# Side-chain replacements in a nanobody against a bacterial DUF3303 protein

The starting design is a 126-residue nanobody (VHH) that cannot be placed with confidence anywhere on its target, a bacterial DUF3303 domain-containing protein. All structures and outcomes here are computed, and none is measured in a laboratory.

Target sequence: MYFMNICTWSPEDEKEVEKRRANWKWPKGVNVICEFIDLQGCRAINVIEADASGLIASRKSWIDVMLFETFPVHPFGASKDLLKK

Starting nanobody: QVQLVESGGALVQPGGSLRLSCAASGFTPNIHIMRWYRQAPGKEREWVAAIVLRADLTTYEDSVKGRFTISRDDARNTVYLQMNSLKPEDTAVYYCAAMEIITSPITGRKEMKNHWGQGTQVTVSS

In silico complex, binder last:
């Protein structure tokens, strides 16, 4: 199942988020489709393919600094090619 | 306005236990996450434990896992940190933090605002 995650943090935590990201890896079983940083700051956007345990594991190192807005998505239009893998 | 007051810090012997309390006033339904941090002298503040209030989901820094437990009492608007098997390296000022979801009046997007307590001293020594 594919999930979109919108991850938001406070400006006070920007350097901490950068430090953690440099040393963090996605958990096994999570297929990362795309990752984007909001150029206006304090937000990241990603789409992953995972089950519930992979989704939970992907948040674990971040729950003390981030708000997660997560919802299920499915490849559509230009993204249909993701289904051909 | 959210105000946080920590209490329960003390001097204890290695192997001892303490329970820290974080009493919240002015609490809003937009408080999403409560956290415990600690800062030892000359070190950066580090994350210890977090609770996602709506999900009752907890997580812990690896060095405290199995020894510390974060919990809450909604009737008292209080979050606790139970600390067992204390070690000298647990010596620090412990801070409670609350993450509030706000909506920017300028952009309309969701933002996170942190609220901090003043800290409580925990000292573990012989």
């Amino acid at each position: 199942m594919y999930f979109m995650n919108i991850c938001t943090w406070s400006p006070e935590d920007e350097k901490e988020v950068e430090k953690r990201r440099a040393n963090w890896k996605w958990p096994k079983g999570v297929n990362v489709i795309c990752e984007f940083i909001d150029l206006q700051g304090c937000r990241a956007i990603n789409v992953i393919e995972a089950d519930a345990s992979g989704l939970i594991a992907s948040r674990k190192s971040w729950i003390d600094v981030m708000l997660f807005e997560t919802f299920p998505v499915h490849p559509f239009g230009a993204s249909k090619d993701l289904l051909k893998k | 306005q959210v105000q946080l007051v920590e209490s329960g810090g003390a001097l204890v012997q290695p192997g001892g236990s303490l329970r820290l309390s974080c009493a919240a006033s002015g609490f809003t339904p937009n408080i999403h996450i409560m956290r415990w941090y600690r800062q030892a002298p000359g070190k950066e503040r580090e994350w210890v434990a977090a609770i996602v209030l709506r999900a009752d989901l907890t997580t812990y820094e690896d060095s405290v896992k199995g020894r510390f437990t974060i919990s809450r009492d909604d009737a008292r608007n209080t979050v606790y940190l139970q600390m067992n098997s204390l070690k000298p390296e647990d010596t620090a000022v412990y801070y409670c933090a609350a993450m509030e979801i706000i909506t920017s009046p300028i952009t309309g997007r969701k933002e996170m605002k942190n609220h901090w307590g003043q800290g409580t001293q925990v000292t573990v020594s012989s």

Numbering runs sequentially along each chain and follows no antibody scheme. Every replacement is in the nanobody, and each mutant is built on and compared with the incumbent, the best design so far.

## 1. Position 33

What does I to E at position 33, in CDR1, do?

Result: Computed binding goes down, and the starting design remains the incumbent. A hydrophobic side chain becomes acidic, but neither design has a reliable pose, so contacts cannot explain the loss.

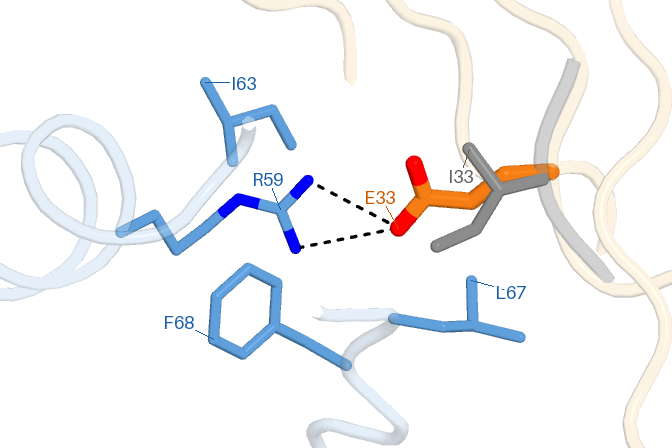
I to E at position 33, with the old binder laid onto the new pose, showing the old side chain in gray, the new one in orange and target R59, I63, L67 and F68 in blue. Dashes in these pictures mark polar contacts in a single prediction; the text counts only contacts that most of the models share.

## 2. Position 112

How does M to L at position 112, in CDR3, fare?

Result: The mutant outperforms the starting design in silico and becomes the incumbent. The nanobody now takes a definite pose, with L112 resting against target T8, W9, S10 and L67. Leucine is branched and less flexible than methionine, which may help it settle into this patch of strand and loop residues.

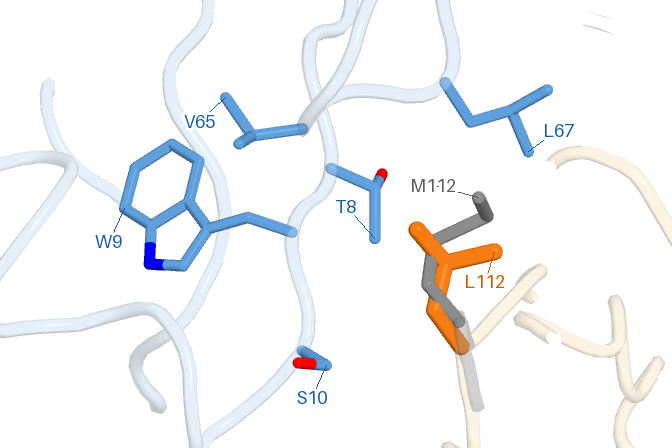
M to L at position 112, with target T8, W9, S10, V65 and L67.

## 3. Position 52

What follows from V to F at position 52, in CDR2?

Result: Computed binding goes down sharply, so valine stays. V52 lies against target I63, whereas the mutant has no dependable pose. Both side chains are hydrophobic, which suggests that the aromatic ring is the wrong size or shape for the space.

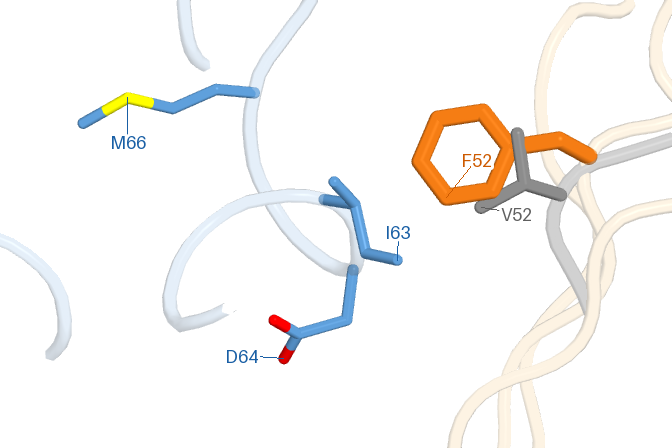
V to F at position 52, with target I63, D64 and M66.

## 4. Position 112

What is the effect of L to N at position 112?

Result: The replacement is predicted to be very harmful and is dropped. L112 contacts target T8, W9, S10 and L67, but with asparagine the nanobody's placement becomes uncertain. The two side chains are similar in size, so the likely cost is putting a polar amide where nonpolar packing is needed.

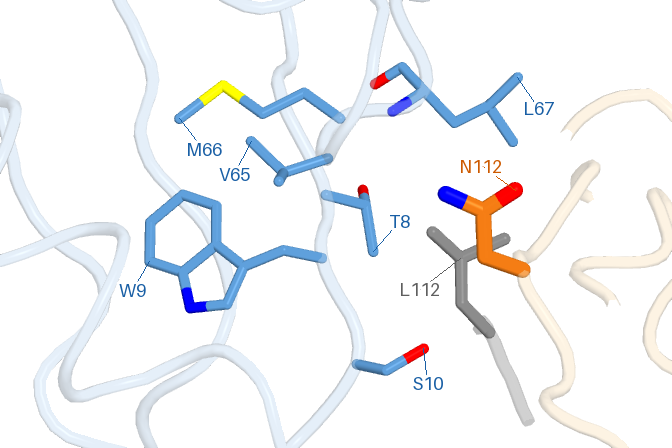
L to N at position 112, with target T8, W9, S10 and L67.

## 5. Positions 59 and 99

How do T to P at position 59, in CDR2, and M to Q at position 99, in CDR3, fare together?

Result: The pair is computed to be unfavorable, and neither is kept. In the incumbent, T59 leans on target D64 and M99 on target V65, while the mutant cannot be placed reliably. Proline removes a hydroxyl and constrains the backbone, and glutamine brings polarity next to a valine. Either or both could be responsible.

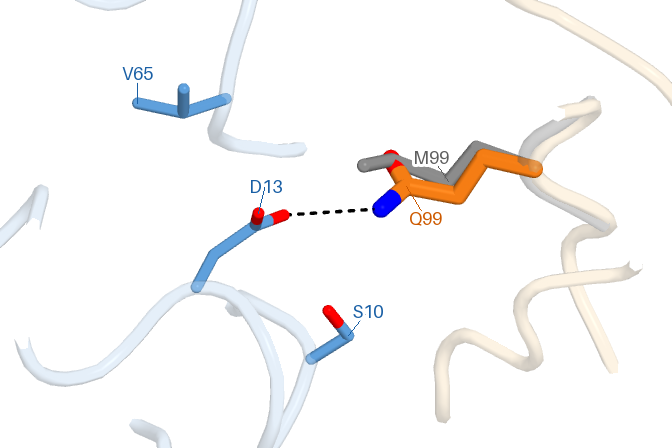
M to Q at position 99, with target S10, D13 and V65.

## 6. Positions 35 and 101

What happens with R to E at position 35, in CDR1, plus I to L at position 101, in CDR3?

Result: The mutant underperforms in silico by a wide margin, and the incumbent stands. R35 forms a salt bridge with target D13 and I101 sits against target L67, but no clear pose survives the replacements. The charge reversal is the more obvious suspect, since glutamate would face an aspartate. The altered branching at 101 may also matter, and this mutant does not separate the two.

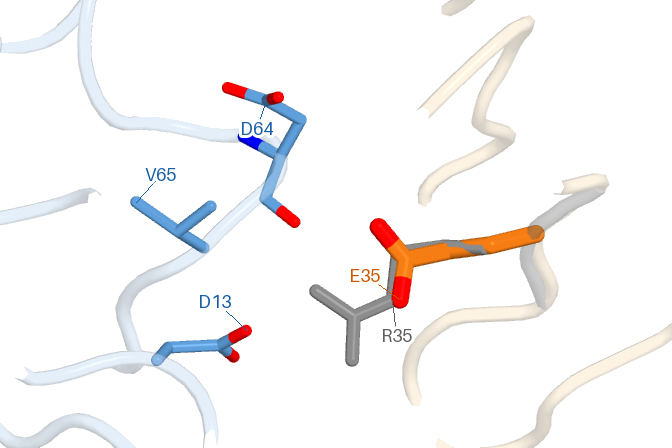
R to E at position 35, with the mutant laid onto the earlier design's pose beside target D13, D64 and V65.

## 7. Positions 109 and 114

What comes of R to K at position 109 with N to D at position 114, both in CDR3?

Result: Computed binding is about unchanged, and the pair is not carried forward. Like arginine, K109 forms a salt bridge with target D38 and lies against the like-charged target R43. Its hydrogen bond goes to target Q40, where arginine's goes to the backbone of target G41.

N114 hydrogen-bonds to target S10 and E12, while D114 keeps only the bond to S10 and puts a negative charge near E12. Nanobody V52 also loses its packing with target I63, and nanobody W116 its hydrogen bond to target E12. The contacts do not explain why these losses cost so little.

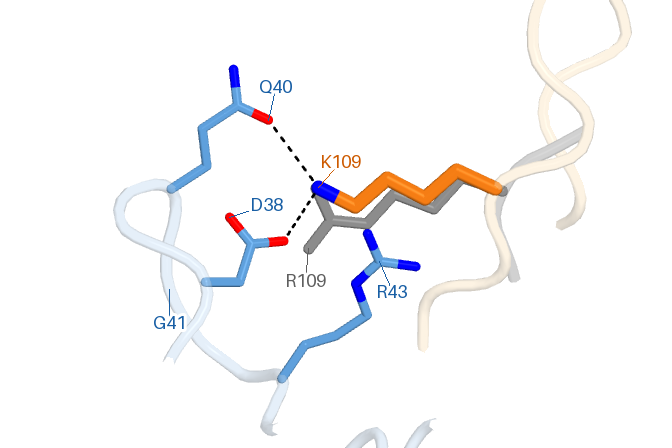
R to K at position 109, with target D38, Q40, G41 and R43.

## 8. Position 33

How does I to W at position 33 compare?

Result: It is predicted to be harmless but no real improvement, so isoleucine stays. I33 touches target D64, and the larger tryptophan reaches V65 and M66 as well. Target S10 gains packing from nanobody M99 and loses its hydrogen bond with nanobody N114. The position seems to accept nonpolar side chains of quite different sizes. If the starting design sits similarly, the acidic target D64 could explain why glutamate is disfavored here.

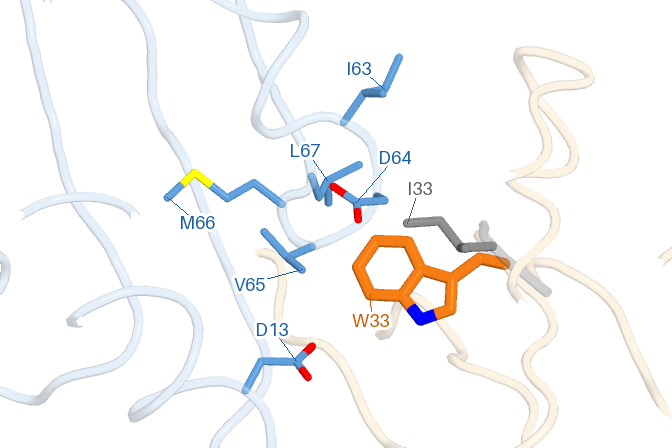
I to W at position 33, with target D64, V65 and M66 among the residues drawn.

## 9. Position 109

What does R to S at position 109 do?

Result: The replacement is expected to reduce affinity and is not kept. R109 pairs with target D38, hydrogen-bonds to the backbone of target G41 and lies along target R43. With serine the pose is uncertain, plausibly because a short, neutral side chain cannot supply the salt bridge.

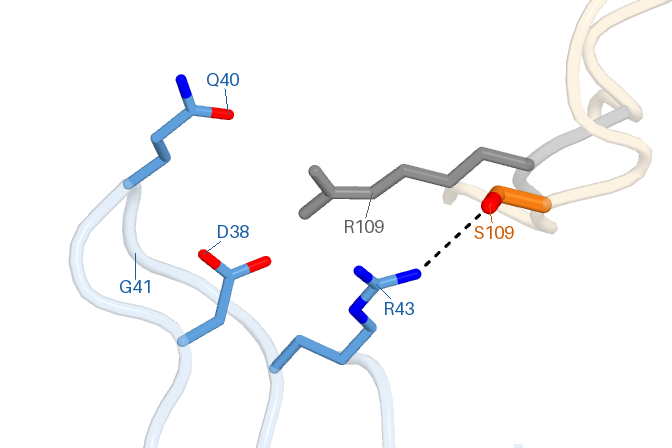
R to S at position 109, with target D38, Q40, G41 and R43.

## 10. Positions 28 and 56

What is the effect of T to L at position 28, in CDR1, with D to N at position 56, in CDR2?

Result: The pair is computed to be roughly neutral, and the incumbent is retained. Neither position makes lasting contact with the target before or after, which probably explains the tolerance. A residue can belong to a CDR without being part of the interface.

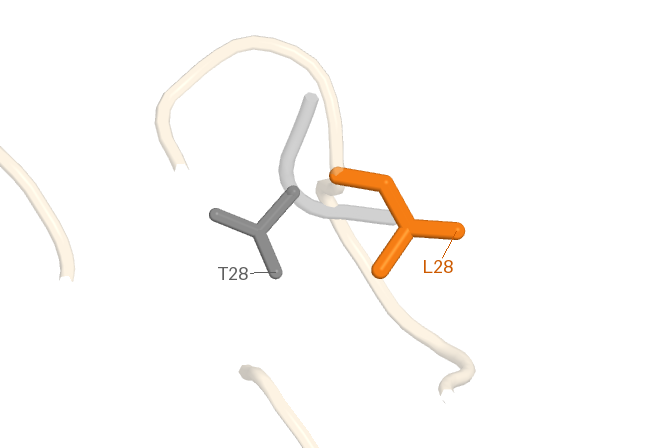
T to L at position 28, with no target residue near enough to draw.

## 11. Position 112

How does L to H at position 112 fare?

Result: Computed binding goes down steeply, and leucine stays. Its packing with target T8, W9, S10 and L67 gives way to a complex with no trustworthy pose. Histidine, like asparagine, is polar, which strengthens the inference that this patch prefers a hydrophobic partner.

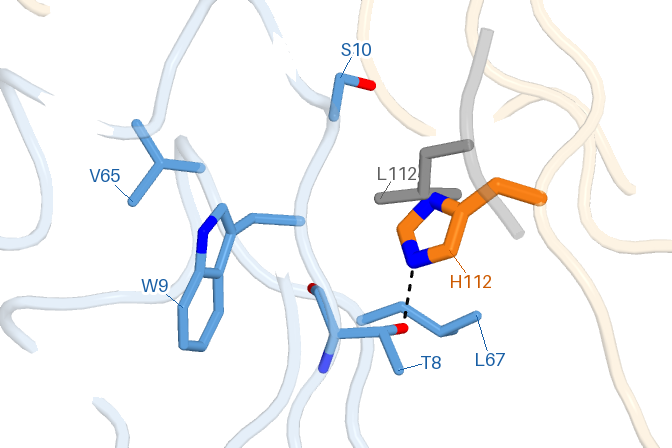
L to H at position 112, with target T8, W9, S10, V65 and L67.

## 12. Position 109

What follows from R to Q at position 109?

Result: The mutant underperforms in silico and is set aside. R109 engages target D38, G41 and R43, whereas the glutamine mutant has no settled placement. Glutamine is fairly long and can donate hydrogen bonds, so the missing positive charge is a likely cause.

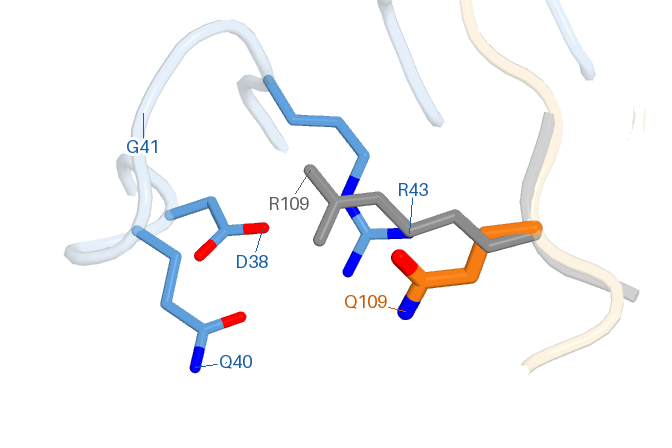
R to Q at position 109, with target D38, Q40, G41 and R43.

## 13. Position 57

What happens with L to I at position 57, in CDR2?

Result: Computed binding goes up, and this mutant becomes the incumbent. L57 only grazes target I63, while I57 makes proper packing contact with it. Moving the branch point nearer the backbone appears to improve this hydrophobic fit. Elsewhere, nanobody N114 gains packing against target E12 and loses its hydrogen bond to target S10.

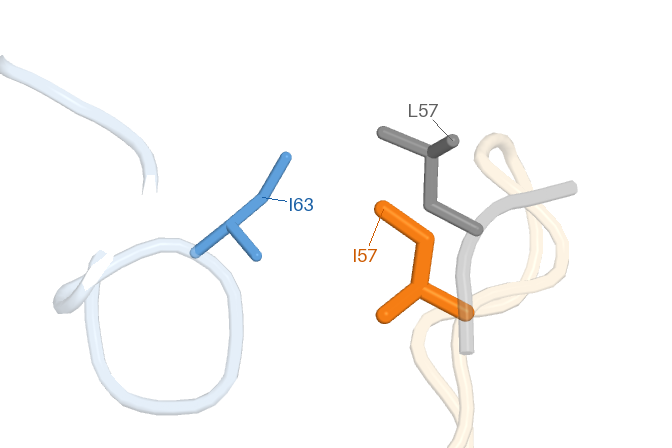
L to I at position 57, with target I63.

## 14. Position 109

How does R to A at position 109 compare?

Result: It is predicted to be harmful, so arginine stays. In this incumbent, R109 has its salt bridge to target D38, hydrogen bonds to target Q40 and the G41 backbone, and packing with target R43. Alanine merely brushes R43, although nanobody L112 gains contact with target T8. Removing the like charge beside R43 apparently does not repay the lost interactions.

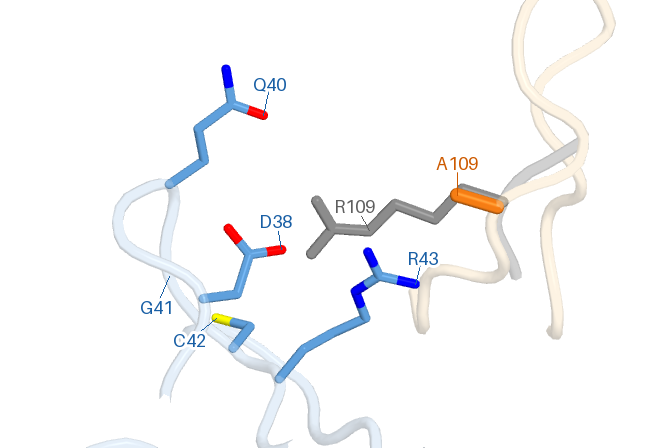
R to A at position 109, with target D38, Q40, G41, C42 and R43.

## 15. Positions 55 and 99

What comes of A to E at position 55, in CDR2, with M to L at position 99, in CDR3?

Result: The pair is expected to enhance affinity, and both replacements join the incumbent. Position 55 only skims target I63, whether it is alanine or glutamate. M99 lightly touches target S10, D13 and V65, and L99 keeps just the faint contacts with S10 and D13. Nanobody W116 also loses packing against target E12. These contacts do not account for the gain, and neither replacement can be credited alone.

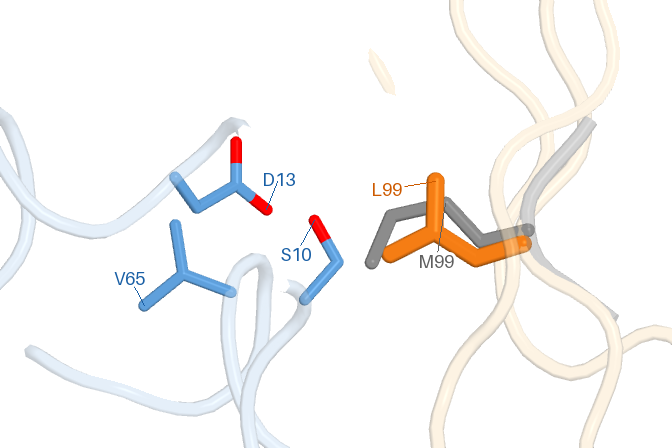
M to L at position 99, with target S10, D13 and V65.

## 16. Position 112

What does L to F at position 112 do?

Result: The replacement is computed to be unfavorable, and leucine is kept. In this incumbent L112 meets target W9, S10 and L67, and phenylalanine adds target T8 and M66. However, nanobody H32 loses its hydrogen bond to the target M66 backbone and its packing with target L67, and nanobody I33 loses contact with target V65. The larger ring seems to gain its contacts at the expense of CDR1.

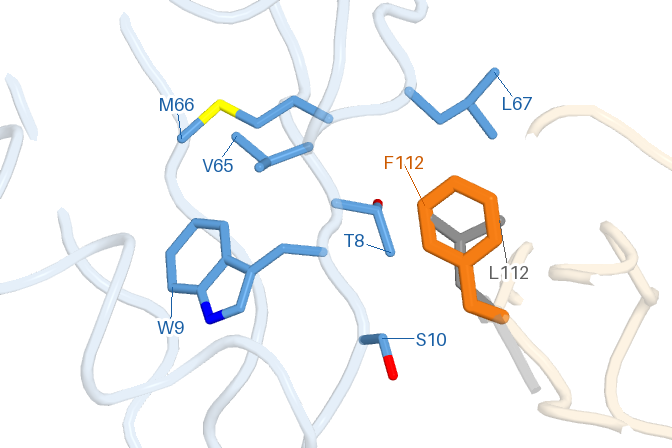
L to F at position 112, with target T8, W9, S10, V65, M66 and L67.

## The final design

The best design overall is mutant 15, which far outperforms the starting design in silico. It carries A to E at position 55, L to I at position 57, M to L at position 99 and M to L at position 112. Its interface is predicted with moderate confidence.

Final nanobody: QVQLVESGGALVQPGGSLRLSCAASGFTPNIHIMRWYRQAPGKEREWVAAIVLREDITTYEDSVKGRFTISRDDARNTVYLQMNSLKPEDTAVYYCAALEIITSPITGRKELKNHWGQGTQVTVSS

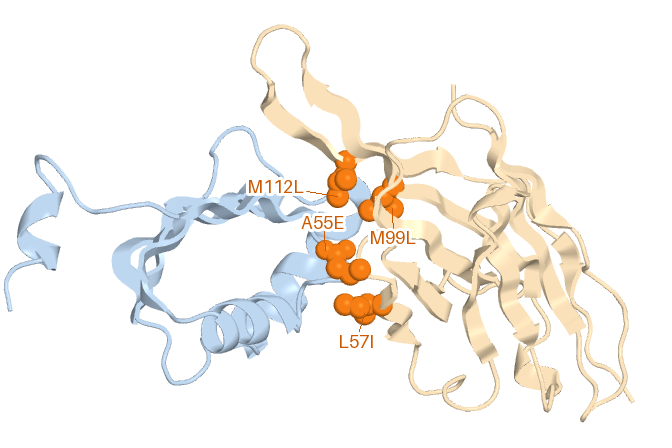
The whole final complex, with the target in pale blue, the nanobody in pale orange and the side chains that differ from the start as orange spheres.

## What this target wants from a binder

The predictions favor aliphatic side chains of well-matched shape on two patches. Against target W9, S10 and L67, leucine at nanobody position 112 is preferred to methionine or phenylalanine, and strongly preferred to asparagine or histidine. Against target I63, the preference is for isoleucine at position 57 and valine at position 52. Position 33, beside target D64 and V65, is more forgiving and takes isoleucine or tryptophan.

They also favor positive charges opposite target D38 and D13. Position 109 does best with arginine facing D38, and lysine appears tolerable in the paired mutant that contains it. Nanobody R35 faces D13, though its replacement is likewise tested only in a pair.

Nanobody H32, I101 and K110 add packing around target L67 in the modelled interface. Nanobody T59 hydrogen-bonds to target D64, and nanobody N114 and W116 to target E12, but none of these positions is tested alone. Nanobody E55 and L99 are favored together, while positions 28 and 56 seem to matter little.

The predictions argue against polar or aromatic side chains at 112, phenylalanine at 52, glutamate at 33 and loss of the positive charge at 109. They also disfavor proline at 59 with glutamine at 99, and especially glutamate at 35 with leucine at 101. On this surface, a larger side chain that touches more of the target does not necessarily improve computed binding.